A tyrosine is the only aromatic residue in a largely helical site on the target, a DUF2294 domain-containing protein from Actinomycetota. The binder is a nanobody, and each chain is numbered sequentially as shown.

Target: MAIADGPLDGEALLSAITDAMIGLHERYYHRPPVTAKCQLMGDDLLACVLGSVYTDVEKTLIEIERAPIVQDNRNAFQRAMEGRFISAVETLSGRAVVLFISSHNIGPDLEVELFFFADPP

Starting nanobody: QVQLQESGGGLVQPGGSLRLSCAASGDTSNIAVVGWYRQAPGHQRELVAVKGRRSGPTYTESVKGRFTISRDNARKMVYLQMNSLKPEDTAVYYCNAVSLDLARLKPEKYNYWGQGTQVTVSS

Predicted structure:
């Protein structure tokens, strides 16, 4: 059923998406990223860069040279969370996401979430 | 269900200051983003400032350095401190809140608006 309120745009949209990305990490990974920035590039690519995302446990595993365990865990968790990330973006923007790409980096500690929209505004 | 009520508007001379307040009531647990918008006669409502729980604040260019949005979650208040006011800032100012329940797989978005408070900047 359609929501009565219309979609957000501009800086209100970007702020809401940024808050949602932080909130989903806090809620389901129990550790919000320290930095977050989202930007709409052109009319059809939303890019979110999240910094300092690893938990203390994950940092310990990286420090003792067990980084592949962290990467496997993050990849699995990201896959499980993909629907929630996409749904939040679709709900806030009112636009369909046709491709989602997620990547994590061990050093520097960054996560990138890319959302490609189906229709231009 | 969220209700928003603004206060603190009024008449002020150029260069003066005002502090707008917005009291939120009802179920505020899923409020993701709060903001202030303004509408001058003959113009569309425009964003002034927006802040998430841990994101922002972000301001429209014309108010950067002069306006500050803040949020007191314990008191369910949103504020807009307006300094160095200009005649161009004259408008009705509206408080806004956006809710999104991140616990749901397919969340729904709701927008809430206050009734507005008049700010007039003139000598």
């Amino acid at each position: 059923m359609a929501i009565a309120d219309g979609p957000l745009d501009g800086e209100a949209l970007l702020s809401a998406i940024t808050d949602a990305m932080i909130g989903l990490h806090e809620r389901y990974y129990h550790r919000p990223p320290v930095t977050a920035k989202c930007q709409l590039m052109g009319d059809d690519l939303l890019a979110c860069v999240l910094g300092s995302v690893y938990t203390d446990v994950e940092k310990t595993l990286i420090e003792i040279e067990r980084a592949p365990i962290v990467q496997d865990n993050r990849n699995a968790f990201q896959r499980a969370m993909e629907g929630r990330f996409i749904s939040a973006v679709e709900t806030l923007s009112g636009r369909a996401v046709v491709l989602f790409i997620s990547s994590h980096n061990i050093g520097p500690d960054l996560e990138v979430e890319l959302f490609f929209f189906a229709d231009p505004p | 269900q969220v209700q928003l009520q603004e206060s603190g508007g009024g008449l002020v001379q150029p260069g003066g200051s005002l502090r707008l307040s917005c009291a939120a009531s009802g179920d505020t647990s899923n409020i993701a983003v709060v903001g202030w918008y303004r509408q001058a006669p003959g113009h569309q409502r425009e964003l002034v400032a927006v802040k998430g729980r841990r994101s922002g604040p972000t301001y429209t260019e014309s108010v950067k350095g002069r306006f500050t949005i803040s949020r007191d979650n314990a008191r369910k208040m949103v504020y807009l401190q307006m300094n160095s006011l200009k005649p161009e800032d004259t408008a009705v100012y509206y408080c806004n809140a956006v809710s999104l329940d991140l616990a749901r797989l397919k969340p729904e978005k709701y927008n809430y608006w206050g009734q507005g408070t008049q700010v007039t900047v003139s000598s």

All structures here are computed, and each verdict on binding is a prediction from a modeled interface, not a measurement. Every step makes replacements in the baseline, the best nanobody so far.

Were the binder to carry Ser55Asn, Leu102Ile and Arg104Ser, how would it fare against the baseline?

Prediction: Likely far worse. In the baseline, Ser55 in CDR2 hydrogen-bonds to the backbone of target Ser15. In CDR3, Leu102 rests on target Ala20, Gly23 and Leu24, while Arg104 only grazes target Arg84. The variant has no reliable pose, so no single replacement can be blamed.

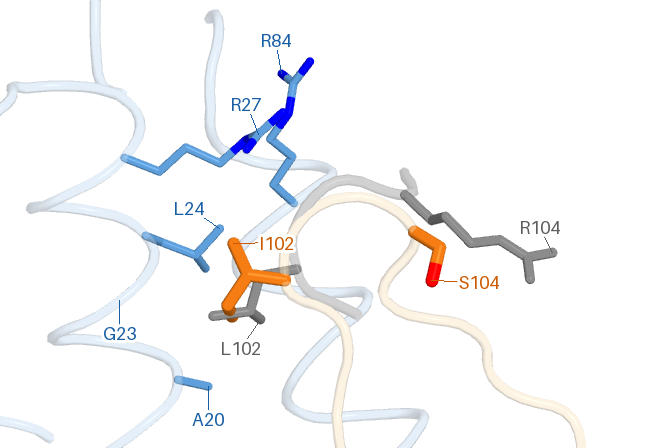
Leu102Ile and Arg104Ser near target Gly23, Leu24 and Arg84, with old side chains gray, new ones orange and target residues blue. Each close-up shows one of several predicted models, with close polar atoms joined by dashes; some don't hold up in repeat predictions, and the text doesn't count them.

Do Gly52Glu and Val98Thr affect how the binder holds the target?

Prediction: They seem to, and binding weakens sharply. Gly52 in CDR2 lies near target Ser15 and Asp19, where a glutamate could meet crowding and like charge. Threonine puts a hydroxyl into the nonpolar contact between CDR3's Val98 and target Leu8. Both explanations are inferences, since the variant's placement is uncertain.

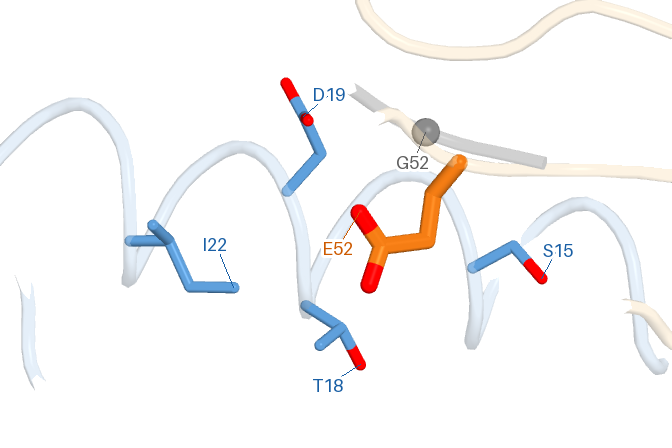
Gly52Glu near target Ser15 and Asp19.

If we introduce Val33Tyr, Glu108Ser and Asn111Arg, should we expect improvement?

Prediction: No, expect a steep decline. Val33 in CDR1 sits against target Ala16, perhaps too closely to admit a ring. In CDR3, Glu108 just brushes target Thr91, and Asn111 touches target Asp5. Arginine might seem a natural partner for that aspartate, but no trustworthy pose supports the pairing.

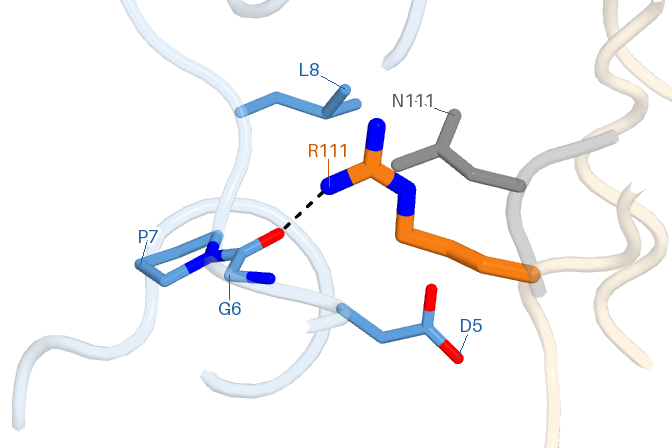
Asn111Arg beside the target stretch from Asp5 to Leu8.

How would a binder with Gly52Lys and Leu105Ser compare with the baseline?

Prediction: Probably much worse, with no dependable docking. Lysine could complement target Asp19, but needs far more room than glycine. Serine shortens CDR3's Leu105, which lies against target Arg84 and bonds through its backbone to target Ser87.

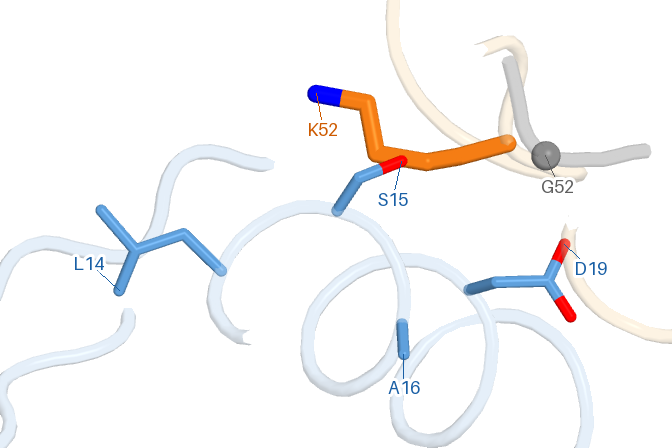
Gly52Lys near target Ser15 and Asp19, with the variant laid onto the earlier pose.

Is binding altered by Val33Arg, Gly52Arg and Leu105Tyr?

Prediction: Apparently so, and it falls greatly. All three add bulk, at positions facing target Ala16, Asp19 and Arg84 respectively. Crowding is plausible, though the model cannot place this variant firmly enough to show a clash.

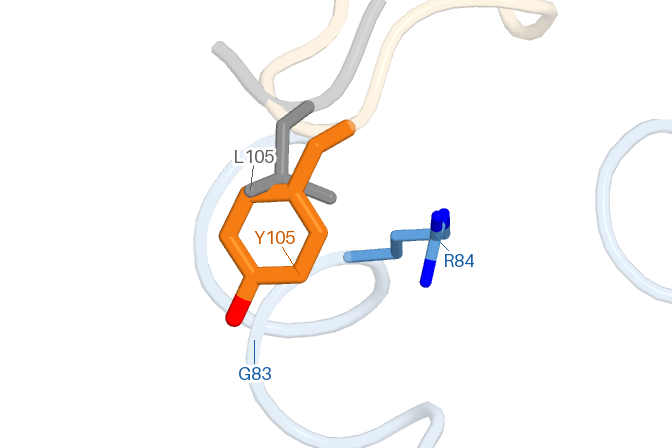
Leu105Tyr near target Gly83 and Arg84.

Should we expect a gain from Leu100Lys, Lys106Ser and Pro107Arg in CDR3?

Prediction: No, expect a large loss. Leu100 covers target Thr91 and Leu92, a patch that probably suits a charge poorly. Lys106 hardly reaches target Ser87, whereas Pro107 leans on it and makes a backbone hydrogen bond to target Thr91. No convincing pose remains.

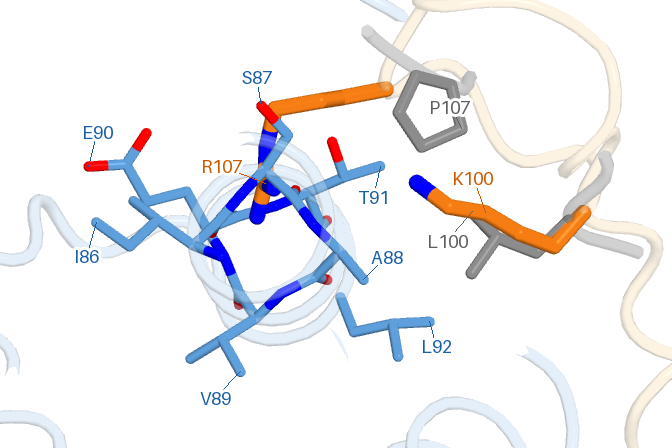
Leu100Lys and Pro107Arg near target Ser87, Thr91 and Leu92, with the variant laid onto the earlier pose.

With Arg54Tyr and Leu100Tyr, how would the binder fare?

Prediction: Likely far below the baseline. Arg54 in CDR2 forms a salt bridge with target Glu26 and lies along target Ile22 and Pro32. Tyr54 touches target Asp19 and Ile22 but cannot supply that charge pair. Tyr100 keeps target Leu92, reaches Ala20 and bonds to the Ala16 backbone, yet leaves Thr91.

Elsewhere, binder Ala103 loses its backbone hydrogen bonds to target Tyr28 and Arg84. The new contacts, including some at binder Ala32, Val33 and Val50, apparently do not compensate.

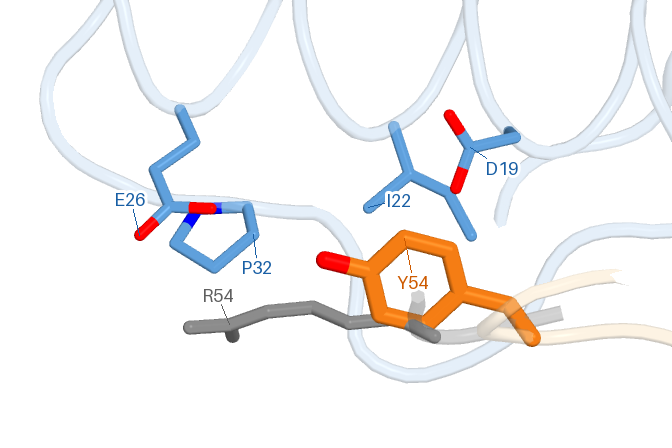
Arg54Tyr among target Asp19, Ile22, Glu26 and Pro32.

Do Arg54Leu, Leu102Thr and Glu108Thr make a difference to binding?

Prediction: They appear to weaken it severely. Leucine cannot form a salt bridge with target Glu26, and threonine offers target Leu24 a shorter, more polar partner. Glu108 has little contact to lose. The variant's pose is too doubtful to separate these effects.

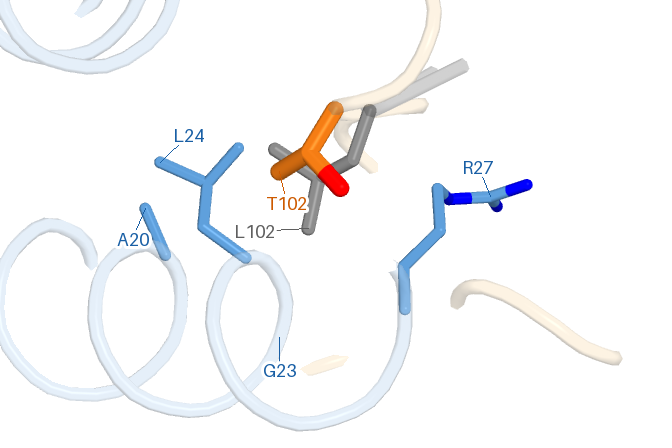
Leu102Thr facing target Ala20, Gly23 and Leu24.

If we make Arg54Val and Leu102Val, should the binder improve?

Prediction: No, expect a major drop, again without a credible pose. The charge facing target Glu26 is gone. Valine, like isoleucine and threonine, branches near the backbone and may fit over target Gly23 less well than leucine, although position 102 is never changed alone.

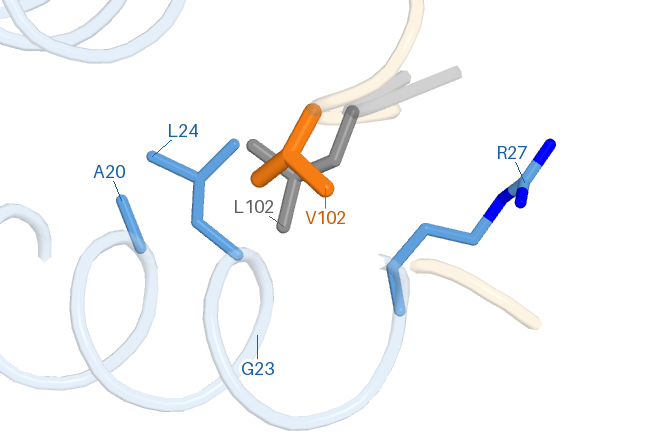
Leu102Val facing target Ala20, Gly23 and Leu24.

Were the binder to carry Gly52Leu and Arg104Gln, where would it stand?

Prediction: Likely far behind the baseline, its position unresolved. Both original residues touch the target only lightly. Acidic, basic and nonpolar side chains at position 52 have now all accompanied large losses, suggesting a need for glycine's small size or backbone flexibility.

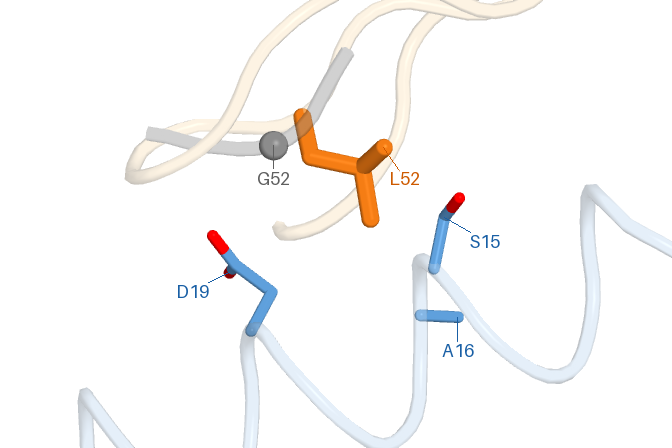
Gly52Leu near target Ser15, Ala16 and Asp19.

Does binding respond to Gly52Lys with Lys109Gln?

Prediction: It seems to weaken drastically, and no firm pose emerges. Lys109 in CDR3 bonds to the backbone of target Gly6 and lies across target Leu8 and Leu92. Glutamine may cover those leucines less well, but losing Gly52 could be explanation enough.

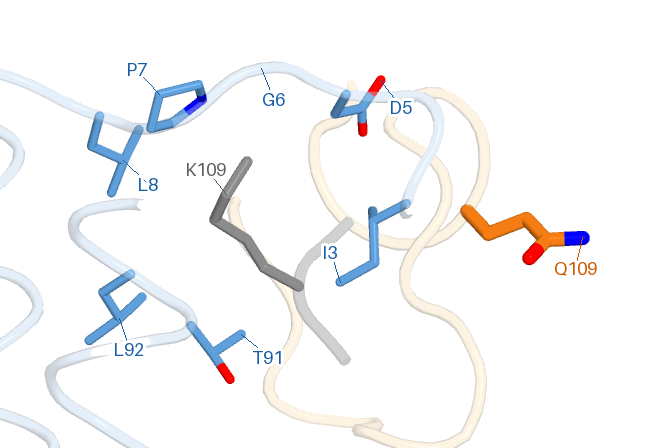
Lys109Gln near target Gly6, Leu8 and Leu92, with the variant laid onto the earlier pose.

Can we expect improvement from Val98Phe, Arg104Lys and Glu108Pro?

Prediction: No, expect a sharp decline. Phenylalanine may be too large for valine's place against target Leu8, and proline could distort CDR3, while lysine preserves the charge at 104. Lacking a reliable structure, these remain guesses.

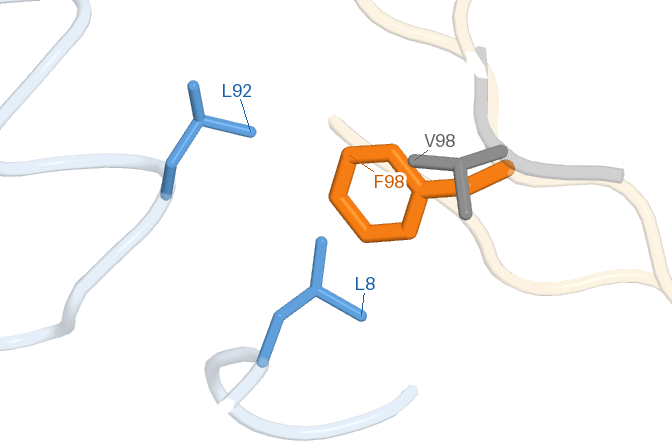
Val98Phe near target Leu8 and Leu92.

How would Arg54Asn and Val98Ala fare relative to the baseline?

Prediction: Likely much worse, with the docking unsettled. Asparagine lacks the reach and charge to pair with target Glu26, and alanine offers target Leu8 less surface. Every variant lacking Arg54 or Val98 has fared badly, though always with other replacements present.

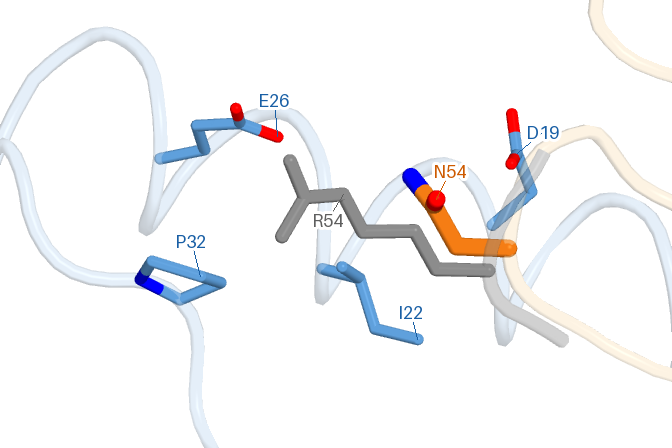
Arg54Asn among target Asp19, Ile22, Glu26 and Pro32.

Do Ala32Asn and Asn111Gln affect binding?

Prediction: They seem to, and binding improves. The longer Gln111 trades contact with target Asp5 for a hydrogen bond to the Gly6 backbone and packing against Leu8. Asn32 in CDR1 only skims target Ala16 and Asp19. Binder Arg54 gains a backbone bond to target Asp19, while the bonds from binder Ala103 to target Tyr28 and binder Lys109 to target Gly6 drop out.

Glutamine's reach may help, but its share is not isolated. Both replacements enter the baseline.

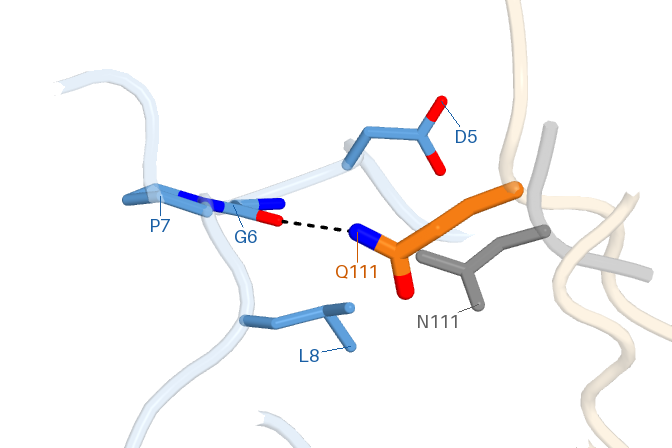
Asn111Gln beside target Asp5, Gly6 and Leu8.

If we now add Arg53Glu and Leu105Glu, should we expect a better binder?

Prediction: Yes, improvement is expected. Position 53 in CDR2 bonds to target Asp19 through its backbone, so the bond survives the charge reversal. Leu105, which in this baseline contacts target Arg84, Ser87, Ala88 and Thr91, becomes a glutamate touching only Arg84. Opposite charges may help there, although no salt bridge is modeled.

Binder Asn32 also gains a bond to the backbone of target Ala16, while the framework loses contact with target Ile3. The contacts do not clearly explain the gain. Both replacements are carried forward.

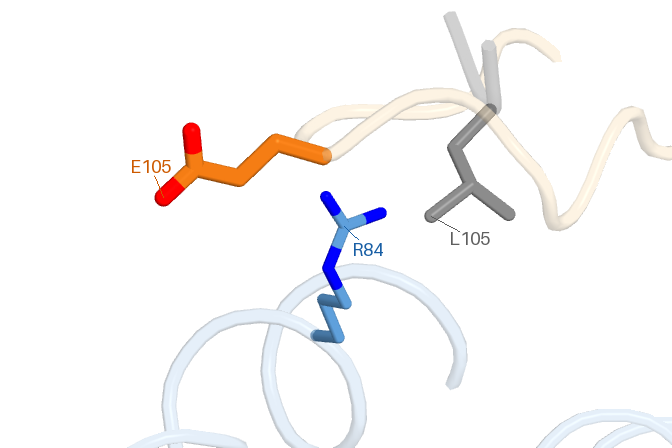
Leu105Glu beside target Arg84, with the old binder laid onto the new pose.

Were the binder to carry Val33Thr, Pro107Ile and Lys109Met, how would it compare?

Prediction: Likely better than the baseline. Thr33, about valine's size, keeps its contacts with target Ser15 and Ala16. Ile107 spreads over target Arg84, Ser87 and Ala88, and the backbone bond at this position moves from target Thr91 to Ser87. Met109 cannot make lysine's bond to target Gly6, but stays on target Leu8 and Leu92 and bonds through its backbone to Thr91.

Binder Leu102 leaves target Ala20 and gains a backbone bond to Tyr28. Better nonpolar packing plausibly contributes, and all three replacements are kept.

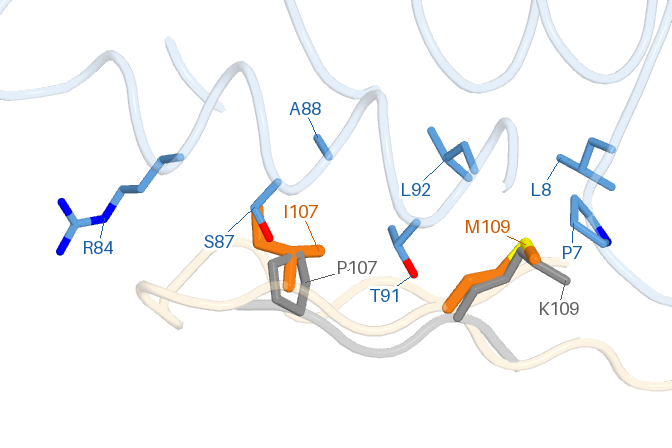
Pro107Ile and Lys109Met against target Leu8, Arg84, Ser87, Ala88, Thr91 and Leu92.

The best design overall combines Ala32Asn, Val33Thr, Arg53Glu, Leu105Glu, Pro107Ile, Lys109Met and Asn111Gln. It has a confidently modeled interface and is predicted to bind far better than the starting nanobody.

Final nanobody: QVQLQESGGGLVQPGGSLRLSCAASGDTSNINTVGWYRQAPGHQRELVAVKGERSGPTYTESVKGRFTISRDNARKMVYLQMNSLKPEDTAVYYCNAVSLDLAREKIEMYQYWGQGTQVTVSS

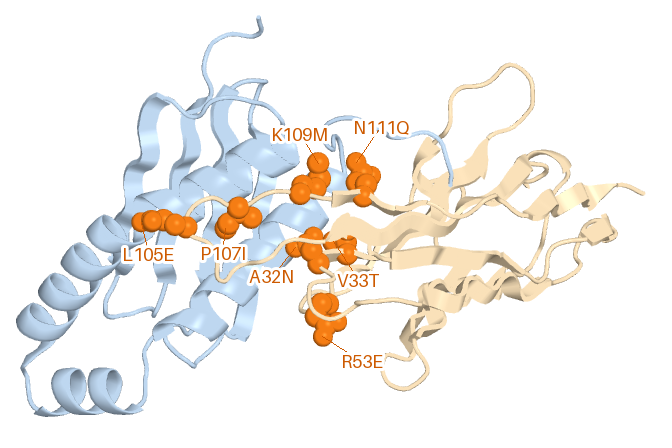
The final complex, with the target pale blue, the binder pale orange and side chains that differ from the start as orange spheres.

For this target, the predictions favor nonpolar CDR3 side chains of moderate size: Val98, Leu100 and Met109 around target Leu8 and Leu92, Leu102 over target Gly23 and Leu24, and Ile107 along target Ser87 and Ala88. They also favor a long, positive Arg54, which forms salt bridges with target Asp19 and Glu26 in the final model. Amides suit binder positions 32 and 111, bonding to target Ala16 and Asp19 and to target Gly6 respectively. Backbone bonds to target Asp19, Tyr28, Ser87 and Thr91 round out the interface, and glutamate is accepted at binder positions 53 and 105.

The predictions argue against any side chain at binder position 52, bulk at 33, branching near the backbone at 102, and giving up Arg54, Val98 or Leu100. Because every step combines replacements, these preferences are patterns across variants rather than isolated effects.